# Side-chain swaps in a minibinder against a flavin reductase-like protein

The target is a bacterial protein containing a flavin reductase-like domain, and the sequence here may cover just one domain.

Target sequence: MNNCEEEIYKAISKFSYGLYIVSSREGEKPNGQVANTVFQTTACPPGIAVSISKNNLTHVCIADSGLYSVSVLAQDSPMPFIGLFGFRTGRDINKFEKISFKTLGGCPAVTEHSLSIATVKVNKAVDMATHTLFIGEVTAAETLRDGVPLTYEYYKTVKHGMTQKNATTFAPATK

The binder has 64 residues and three helices.

Starting binder sequence: SDAFDELVELYEELKNNKELRMQLNADALIVAAERINGIIDAEEASKLLREVVEKYKEKYKEQQ

A model of the two together, with the target as the first chain:
């Protein structure tokens, strides 16, 4: 990566993101993944977009069903739970076998460690080279519990604090 | 993969050390997000997870 490209990625790394589980189904088989690229597009009607890699099984599920759900993760979600959706592929395992979820508006929606869930009926899919941007209207939603939403900024803050405690001088190397 | 299984085992070993668990979660979450967003591929993610595992195994030993 040259210095110009490095500066671009450094700059955009300042963007703020929530953290979510995006779920869908292929036939009756549920699947989901961690995602941070979820945003509201419109208020009336309520619209949501998500960017999903074409390499992910969740992409196949959304394209097949025309549906996806978004689960808003709580700040205290444990790593094994998040990692199940972040590091495992539904091609190899059934991620939904031992976790809490429900069918919401015809779509599986993870309820475990989640503050709220919403199901989106896709009405546009925009090809973005490596990803598809799936845009649609929220057709069902439910608030599950109170709590603080999980964000990238929370984890960046934890990591930054640890680096400051342990460093005589700032060192960018990660391990 | 084996890296994630090792990470989960370490997470469970740290059940009584909330600070290390929170730090482990932060490092592992960043790897997961980079993998899902396509910044790194599966091979690089596995390598980084092993580095996270080794980092926190060492930190845990230093505290015992």
């Amino acid at each position: 990566m040259n210095n110009c490209e490095e500066e671009i990625y450094k700059a955009i790394s300042k963007f703020s993101y929530g953290l979510y589980i995006v779920s869908s189904r292929e036939g009756e088989k549920p699947n989901g993944q961690v995602a941070n690229t979820v945003f509201q597009t419109t208020a009336c009607p309520p619209g949501i977009a998500v960017s999903i890699s074409k390499n992910n099984l969740t992409h196949v599920c959304i394209a097949d069903s025309g549906l996806y759900s978004v689960s808003v993760l709580a700040q205290d979600s444990p790593m094994p739970f998040i990692g199940l959706f972040g590091f495992r592929t539904g091609r190899d395992i059934n991620k939904f076998e031992k976790i809490s979820f429900k069918t919401l508006g015809g779509c599986p929606a993870v309820t475990e460690h989640s503050l709220s869930i919403a199901t989106v009926k896709v009405n546009k899919a925009v090809d973005m080279a490596t990803h598809t941007l799936f845009i649609g209207e929220v057709t069902a939603a439910e608030t599950l519990r109170d709590g603080v939403p999980l964000t990238y900024e929370y984890y960046k803050t934890v990591k930054h604090g640890m680096t400051q405690k342990n460093a005589t001088t700032f060192a960018p190397a990660t391990k | 993969s084996d890296a994630f299984d090792e990470l989960v085992e370490l997470y469970e070993e740290l059940k009584n050390n909330k600070e290390l668990r929170m730090q482990l979660n932060a490092d592992a979450l960043i790897v997961a997000a980079e993998r899902i967003n396509g910044i790194i591929d599966a091979e690089e993610a596995s390598k980084l997870l092993r580095e996270v595992v080794e980092k926190y195994k060492e930190k845990y030993k230093e505290q015992q």

The site on the target includes a largely nonpolar helical stretch with Met79, Pro80, Gly86 and Phe87, followed by Arg88 in a loop. Another helical region offers Tyr152, Tyr154, Tyr155, Val158 and Lys159, while strands and loops add Val34, Asn36, Asn56 and His131. The binder's first helix lies against the first stretch, and its second helix spans the site.

All structures and binding outcomes here are computed predictions, and none comes from an experiment. Each round ranks a variant against the parent sequence, meaning the best design up to that point.

## Round 1: Leu7Phe

Q: Does Leu7Phe strengthen or weaken the complex with the target?

A: It is predicted to strengthen it. In the binder's first helix, Leu7 touches only target Met79, whereas Phe7 reaches both Met79 and Pro80. The broad ring probably covers this nonpolar patch better. Contacts also adjust along the second helix, where the backbone of binder Ile36 gains a hydrogen bond to target Asn56. Phe7 joins the parent sequence.

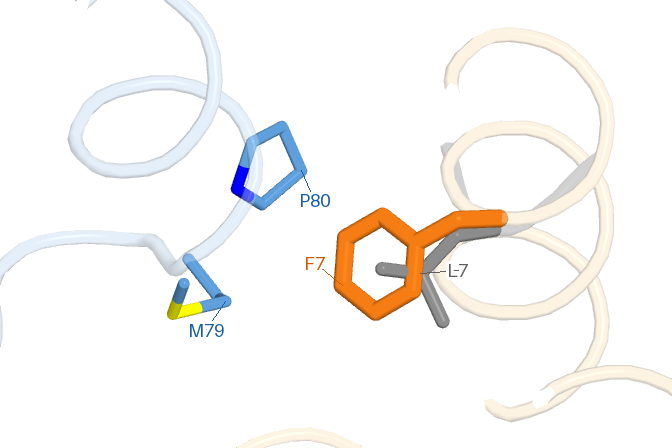
Leu7Phe beside target Met79 and Pro80, with the old side chain in gray, the new one in orange and target residues in blue. The close-ups each come from a single predicted structure, whose polar contacts are dashed; some don't hold up in repeat predictions, and the text doesn't count them.

## Round 2: Phe7Ile and Glu19Asp

Q: Do Phe7Ile and Glu19Asp leave the target bound more firmly than the parent sequence does?

A: No, far less firmly, by prediction. Binder Ile7 keeps target Met79 but loses Pro80. In the second helix, Asp19 still touches target Met162 and adds a salt bridge to Lys165. Losing the ring may outweigh that new charge pair, although the two swaps are not separated.

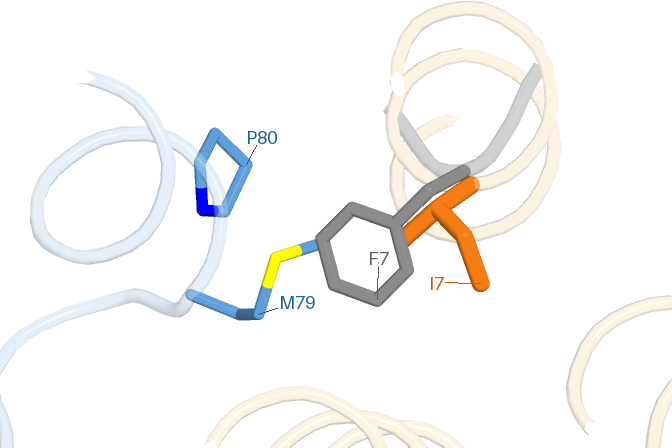
Phe7Ile beside target Met79 and Pro80.

## Round 3: Tyr11Val

Q: Is Tyr11Val an upgrade?

A: No, more of a predicted sidegrade. Tyrosine and valine both rest against target Pro80 from the first helix, so a small nonpolar group seems sufficient here. Binder Ile30 and Glu34 also pick up target Thr169, without evident benefit. The parent sequence keeps Tyr11.

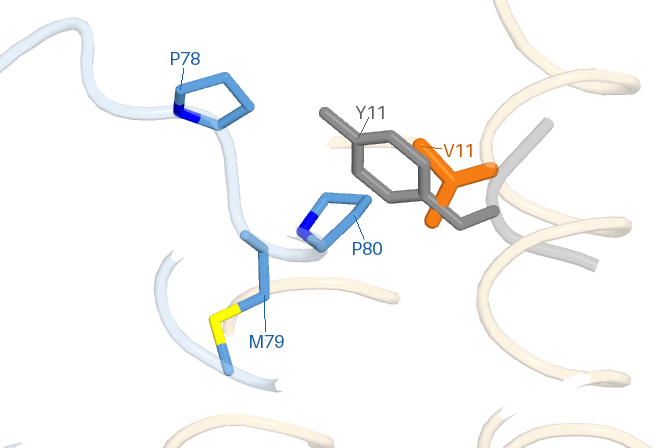
Tyr11Val with target Pro78, Met79 and Pro80.

## Round 4: Asn37Tyr and Leu49Ile

Q: Do Asn37Tyr and Leu49Ile strengthen or weaken the complex?

A: They greatly weaken the modelled complex. In the parent sequence, Asn37 hydrogen-bonds to target Asn36 and, through its backbone, to His131, while Leu49 in the third helix meets target Phe87. The variant cannot be placed reliably, so its contacts are unknown. Tyrosine may be too bulky for this polar spot, but either swap could be responsible.

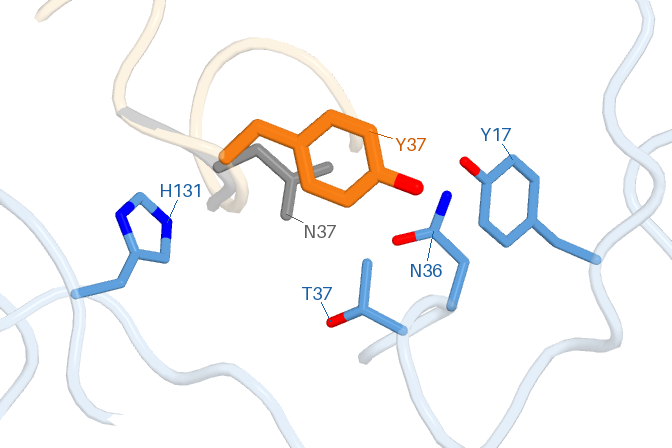
Asn37Tyr laid onto the parent's pose, with target Tyr17, Asn36, Thr37 and His131.

## Round 5: Phe7Gly

Q: Is the target held more firmly after Phe7Gly?

A: No, the predicted hold is much looser. Without a side chain, binder Gly7 only grazes target Met79 and leaves Pro80. The binder shifts, making other contacts with target Met79 while its own Met22 loses target Tyr154 and Val158. The missing ring and glycine's tendency to destabilize helices probably both contribute.

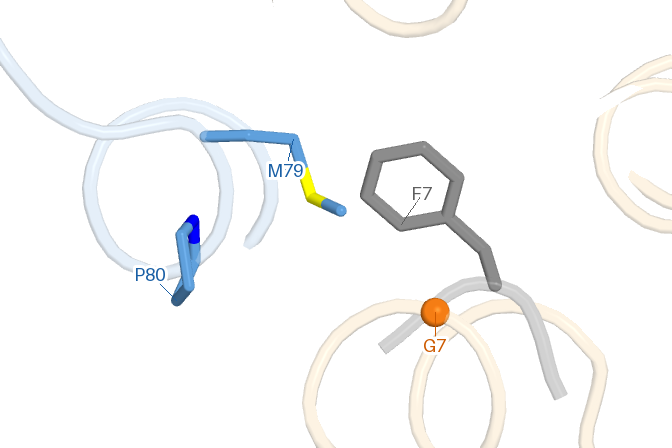
Phe7Gly beside target Met79 and Pro80.

## Round 6: Asn25Ser

Q: Is Asn25Ser an upgrade?

A: Yes, a large predicted upgrade. At this second-helix position, both asparagine and serine touch target Met79, and with serine binder Ala28 touches it too. The smaller side chain may let the helix settle more comfortably against the methionine, though so modest a change in contacts does not explain the size of the gain. Ser25 is carried forward with Phe7.

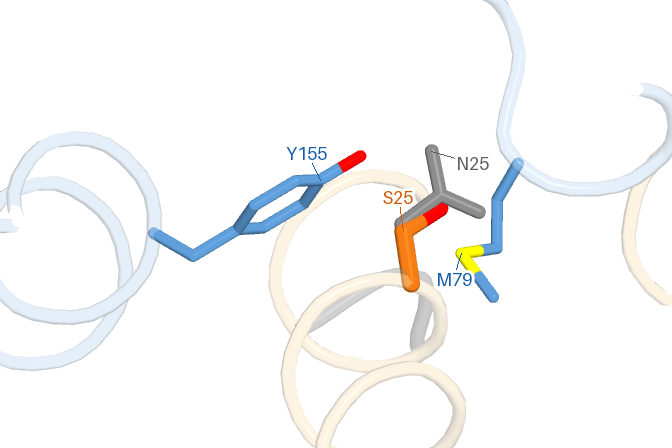
Asn25Ser with target Met79 and Tyr155.

## Round 7: Phe7Glu and Ile36Met

Q: Do Phe7Glu and Ile36Met make the complex stronger or weaker?

A: Much weaker, as computed. Binder Glu7 loses target Pro80 and scarcely reaches Met79. Binder Met36 preserves isoleucine's contacts with target Gln33, Val34 and Gly86, along with the backbone bond to Asn56. The likelier cause is therefore a charge replacing the ring on a nonpolar patch, though Met36 may share the blame.

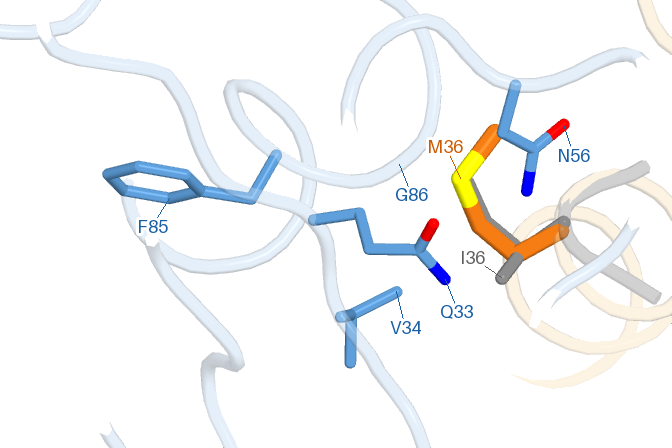
Ile36Met with target Gln33, Val34, Asn56 and Gly86.

## Round 8: Arg35Lys and Ile36Val

Q: Do Arg35Lys and Ile36Val give a firmer hold on the target?

A: No, the expected hold is about as firm. Binder Lys35 stays against target Phe87 but lacks arginine's hydrogen bond to the Gly86 backbone. Binder Val36 gives up target Gln33 while keeping Val34, Gly86 and Asn56. Both second-helix swaps preserve the character of the side chain, which may be why the pair is tolerated. Neither is kept.

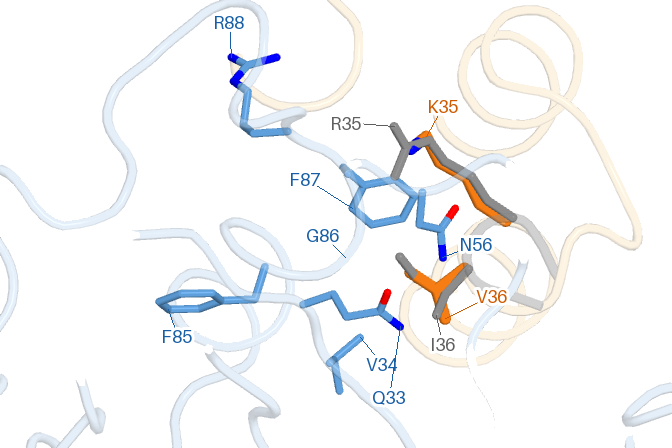
Arg35Lys and Ile36Val with target Gln33, Val34, Asn56, Gly86 and Phe87.

## Round 9: Met22Ala and Arg35Lys

Q: Is Met22Ala with Arg35Lys an upgrade?

A: No, a predicted downgrade. Met22 in the binder's second helix lies against target Tyr154 and Val158, whereas alanine makes no lasting contact. Binder Lys35 again loses the bond to target Gly86. Since lysine is tolerated in the previous pair, the lost nonpolar packing of methionine is the more plausible cause.

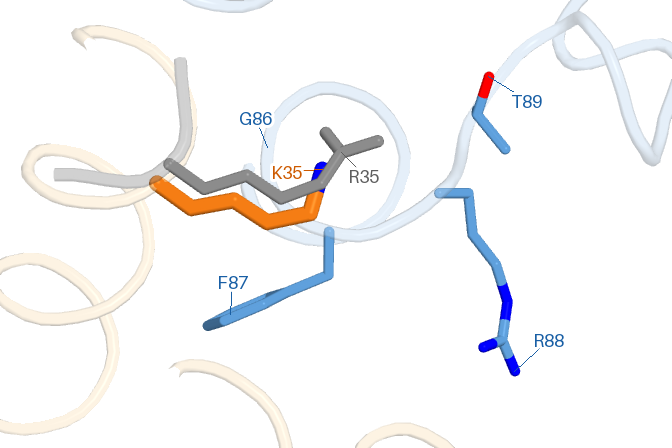
Arg35Lys with target Gly86, Phe87, Arg88 and Thr89.

## Round 10: Phe7Met and Ser25Ile

Q: Do Phe7Met and Ser25Ile strengthen or weaken the complex?

A: They are predicted to weaken it sharply. Binder Met7 reaches target Met79 but misses Pro80. Binder Ile25 keeps target Met79 and adds Tyr155, so an extra contact is no guarantee of improvement. A flexible chain may be a poor substitute for the ring, and branched isoleucine may crowd the space that serine fits.

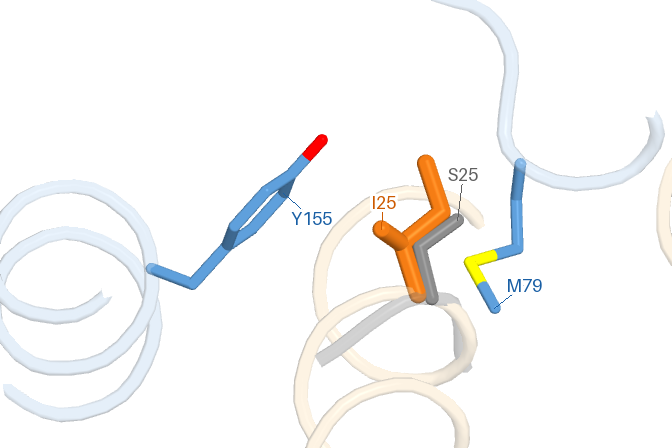
Ser25Ile with target Met79 and Tyr155.

## Round 11: Ile30Asp and Ala33Leu

Q: Do Ile30Asp and Ala33Leu leave the target bound more firmly?

A: Yes, more firmly in the prediction. Binder Ile30 only brushes target Tyr152 and Lys159, while Asp30 hydrogen-bonds to that tyrosine. One turn along the second helix, Ala33 touches only target Tyr152, while Leu33 also reaches target Leu19 and Asn36. Binder Leu29 gives up its own contact with target Leu19.

A partner for the tyrosine hydroxyl and fuller packing could each help, and their shares are unknown. Both swaps enter the parent sequence.

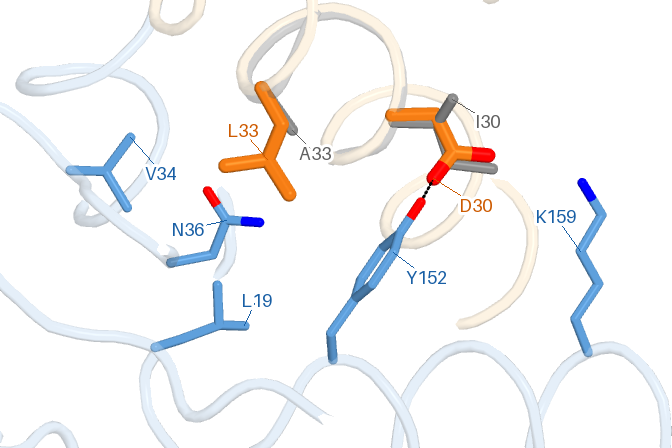
Ile30Asp and Ala33Leu with target Leu19, Asn36, Tyr152 and Lys159.

## Round 12: Phe4Asp and Ile36Tyr

Q: Is Phe4Asp with Ile36Tyr an upgrade?

A: No, a severe computed downgrade. Phe4 in the parent's first helix nestles among target Pro80, Gly83, Leu84, Phe87 and Arg88, and binder Ile36 sits against target Val34 and Gly86. The variant has no trustworthy placement from which to read contacts. Aspartate may remove a nonpolar anchor, tyrosine may overfill its space, or both.

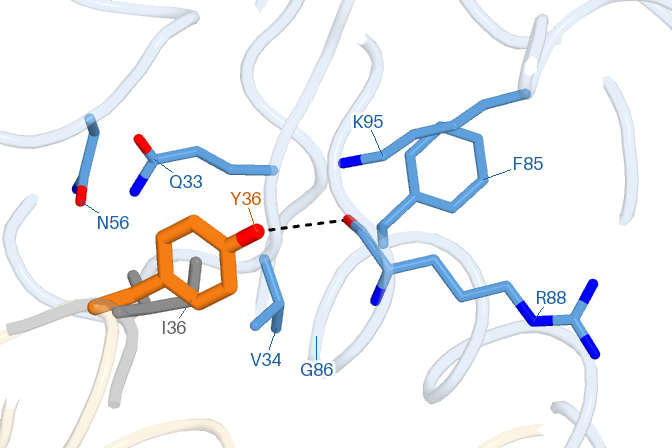
Ile36Tyr laid onto the parent's pose, with target Gln33, Val34, Asn56 and Gly86.

## Round 13: Arg35Pro

Q: Does Arg35Pro strengthen or weaken the complex?

A: It weakens the modelled complex. Proline loses arginine's bond to the target Gly86 backbone and its contact with Phe87, and only skims Asn56 and Gly86. Nearby, binder Ala32 loses target Gly86, and binder Leu33 loses target Asn36. Proline lacks the backbone hydrogen that a helix uses for bonding, so local distortion could explain these wider losses.

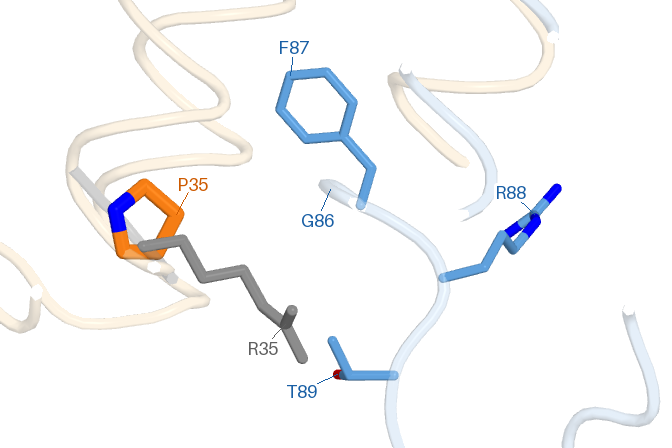
Arg35Pro with target Gly86, Phe87, Arg88 and Thr89.

## Round 14: Glu19Leu

Q: Does Glu19Leu hold the target more firmly than the parent sequence does?

A: No, about as firmly, by prediction. Binder Glu19 touches target Met162 and forms a salt bridge with Lys165. The leucine meets target Gly161 instead, and binder Gln23 gains packing and a hydrogen bond to the backbone of target Lys159. These changes may cancel, or the bridge may contribute little. Glu19 stays.

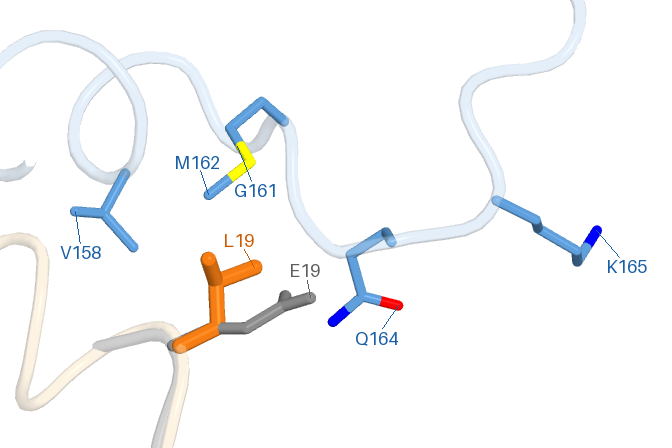
Glu19Leu with target Gly161, Met162 and Lys165.

## Round 15: Ser25Ile and Ile36Met

Q: Do Ser25Ile and Ile36Met amount to an upgrade?

A: No, a downgrade is predicted. Binder Ile25 again adds target Tyr155, and this time binder Ala28 loses target Met79. Binder Met36 trades target Val34 for Gln33, and the hydrogen bond from binder Arg35 moves from the target's Gly86 backbone to that of Phe87. Crowding at position 25 would fit the earlier rounds, but neither swap is tested alone.

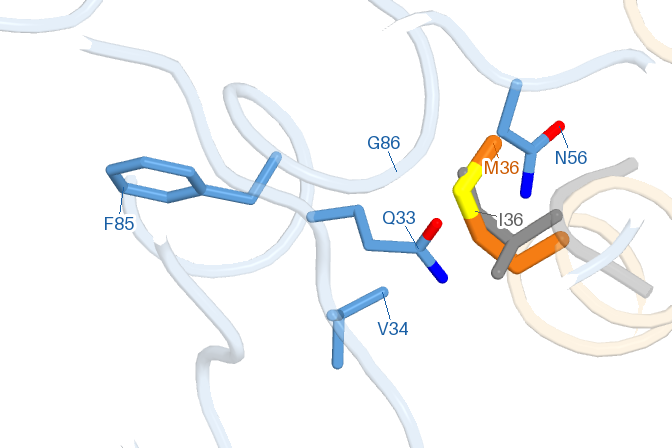
Ile36Met with target Gln33, Val34, Asn56 and Gly86.

## Round 16: Tyr11Arg

Q: Does Tyr11Arg make the complex stronger or weaker?

A: Weaker, according to the prediction. Both side chains touch target Pro80, so the contacts do not explain the drop. Since tyrosine and valine perform alike, a positive charge may be unwelcome beside this nonpolar patch.

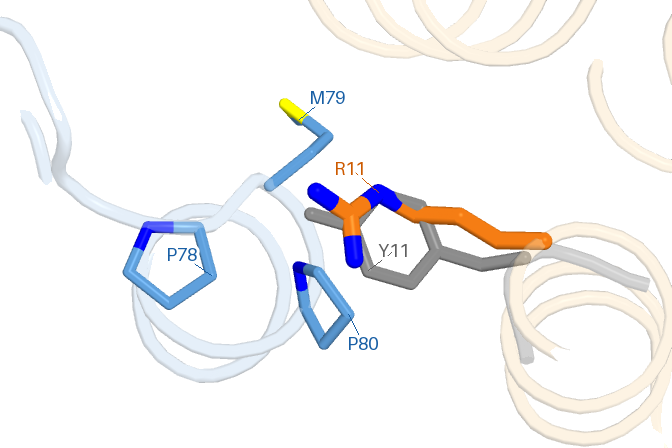
Tyr11Arg with target Pro78, Met79 and Pro80.

## Round 17: Leu29Val and Asn37Ile

Q: Is the target bound more firmly with Leu29Val and Asn37Ile?

A: No, far less firmly, as modelled. The parent's Leu29, midway along the second helix, spans target Met79, Tyr152 and Tyr155, and its Asn37 bonds to target Asn36 and His131. How the variant sits is uncertain. Valine may be too short to span that gap, and isoleucine's side chain cannot form hydrogen bonds, so either swap could account for the loss.

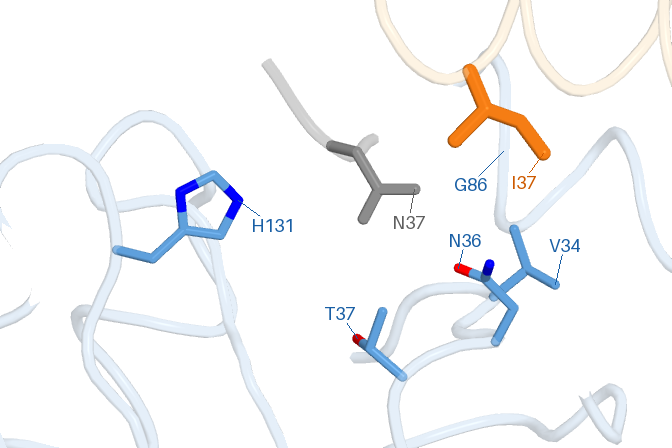
Asn37Ile laid onto the parent's pose, with target Val34, Asn36, Thr37 and His131.

## Round 18: Ala42Glu and Gln63Glu

Q: Is Ala42Glu with Gln63Glu an upgrade?

A: No, a computed sidegrade. Neither third-helix position has a persistent target contact in the parent sequence. Binder Glu42 comes near the like charge of target Asp92, and binder Glu63 remains unengaged. Both probably lie too far outside the packed interface to matter much, and neither is kept.

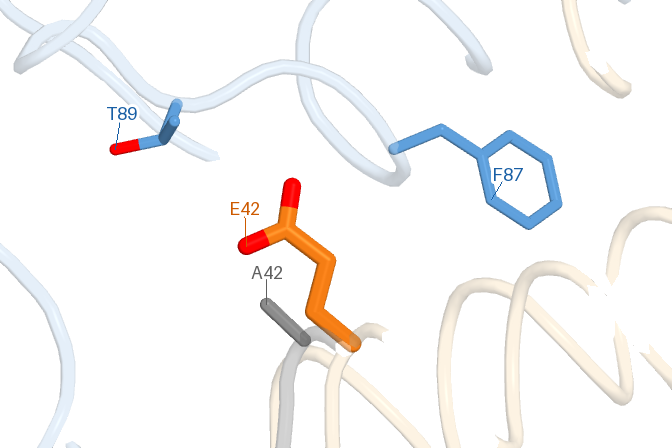
Ala42Glu with target Phe87 and Thr89.

## Round 19: Asp5Glu and Arg35Asn

Q: Do Asp5Glu and Arg35Asn strengthen or weaken the complex?

A: They are predicted to do neither. In the first helix, Glu5 maintains aspartate's salt bridge with target Arg88. Binder Asn35 keeps the hydrogen bond to the target Gly86 backbone but loses Phe87. Preserving both polar links may be enough to hold the variant level. The parent sequence is unchanged.

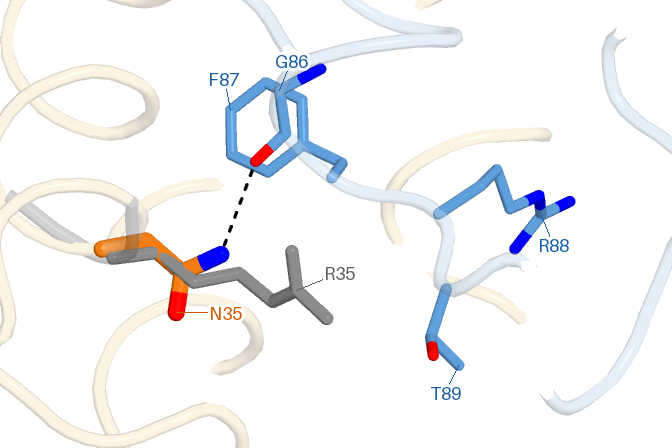
Arg35Asn with target Gly86, Phe87, Arg88 and Thr89.

## The design with Leu7Phe, Asn25Ser, Ile30Asp and Ala33Leu

The best design overall is the one from round 11, which carries these four swaps. It ranks far above the start in predicted binding, and its interface is modelled with confidence.

Final binder sequence: SDAFDEFVELYEELKNNKELRMQLSADALDVALERINGIIDAEEASKLLREVVEKYKEKYKEQQ

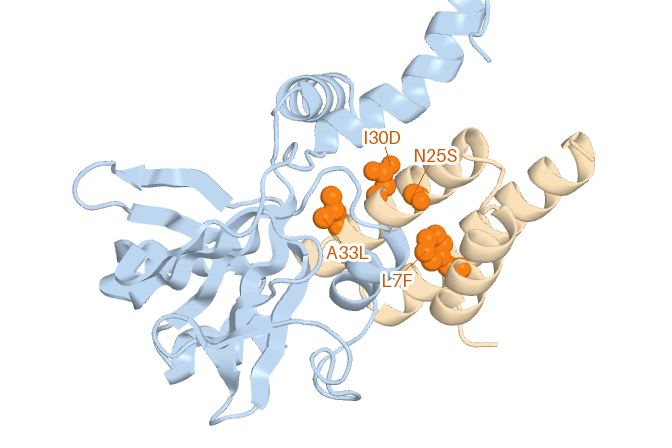
The whole final complex, with the target in pale blue, the binder in pale orange and the side chains that differ from the start as orange spheres.

## What this target wants from a binder

The predictions favor nonpolar cover for target Met79 and Pro80. The clearest evidence, from single swaps, supports an aromatic phenylalanine at binder position 7 and a small serine at 25. Around target Tyr152, they favor binder Asp30 and Leu33 as a pair, one accepting a hydrogen bond and the other filling space.

Binder Phe4, Met22 and Leu29 appear to supply further nonpolar support, and Asn37 a polar link to target Asn36, although each is changed only alongside another swap. There is more freedom elsewhere on the binder. In the combinations tried, position 5 accepts either acidic residue, 11 tyrosine or valine, 19 glutamate or leucine, 35 arginine, lysine or asparagine, and 36 isoleucine or valine.

The predictions argue directly against glycine at binder position 7, arginine at 11 and proline at 35. Less directly, they discourage other replacements for the ring at 7, a charge at 4, extra bulk at 25 or 36, shorter side chains at 22 or 29, and giving up the asparagine at 37.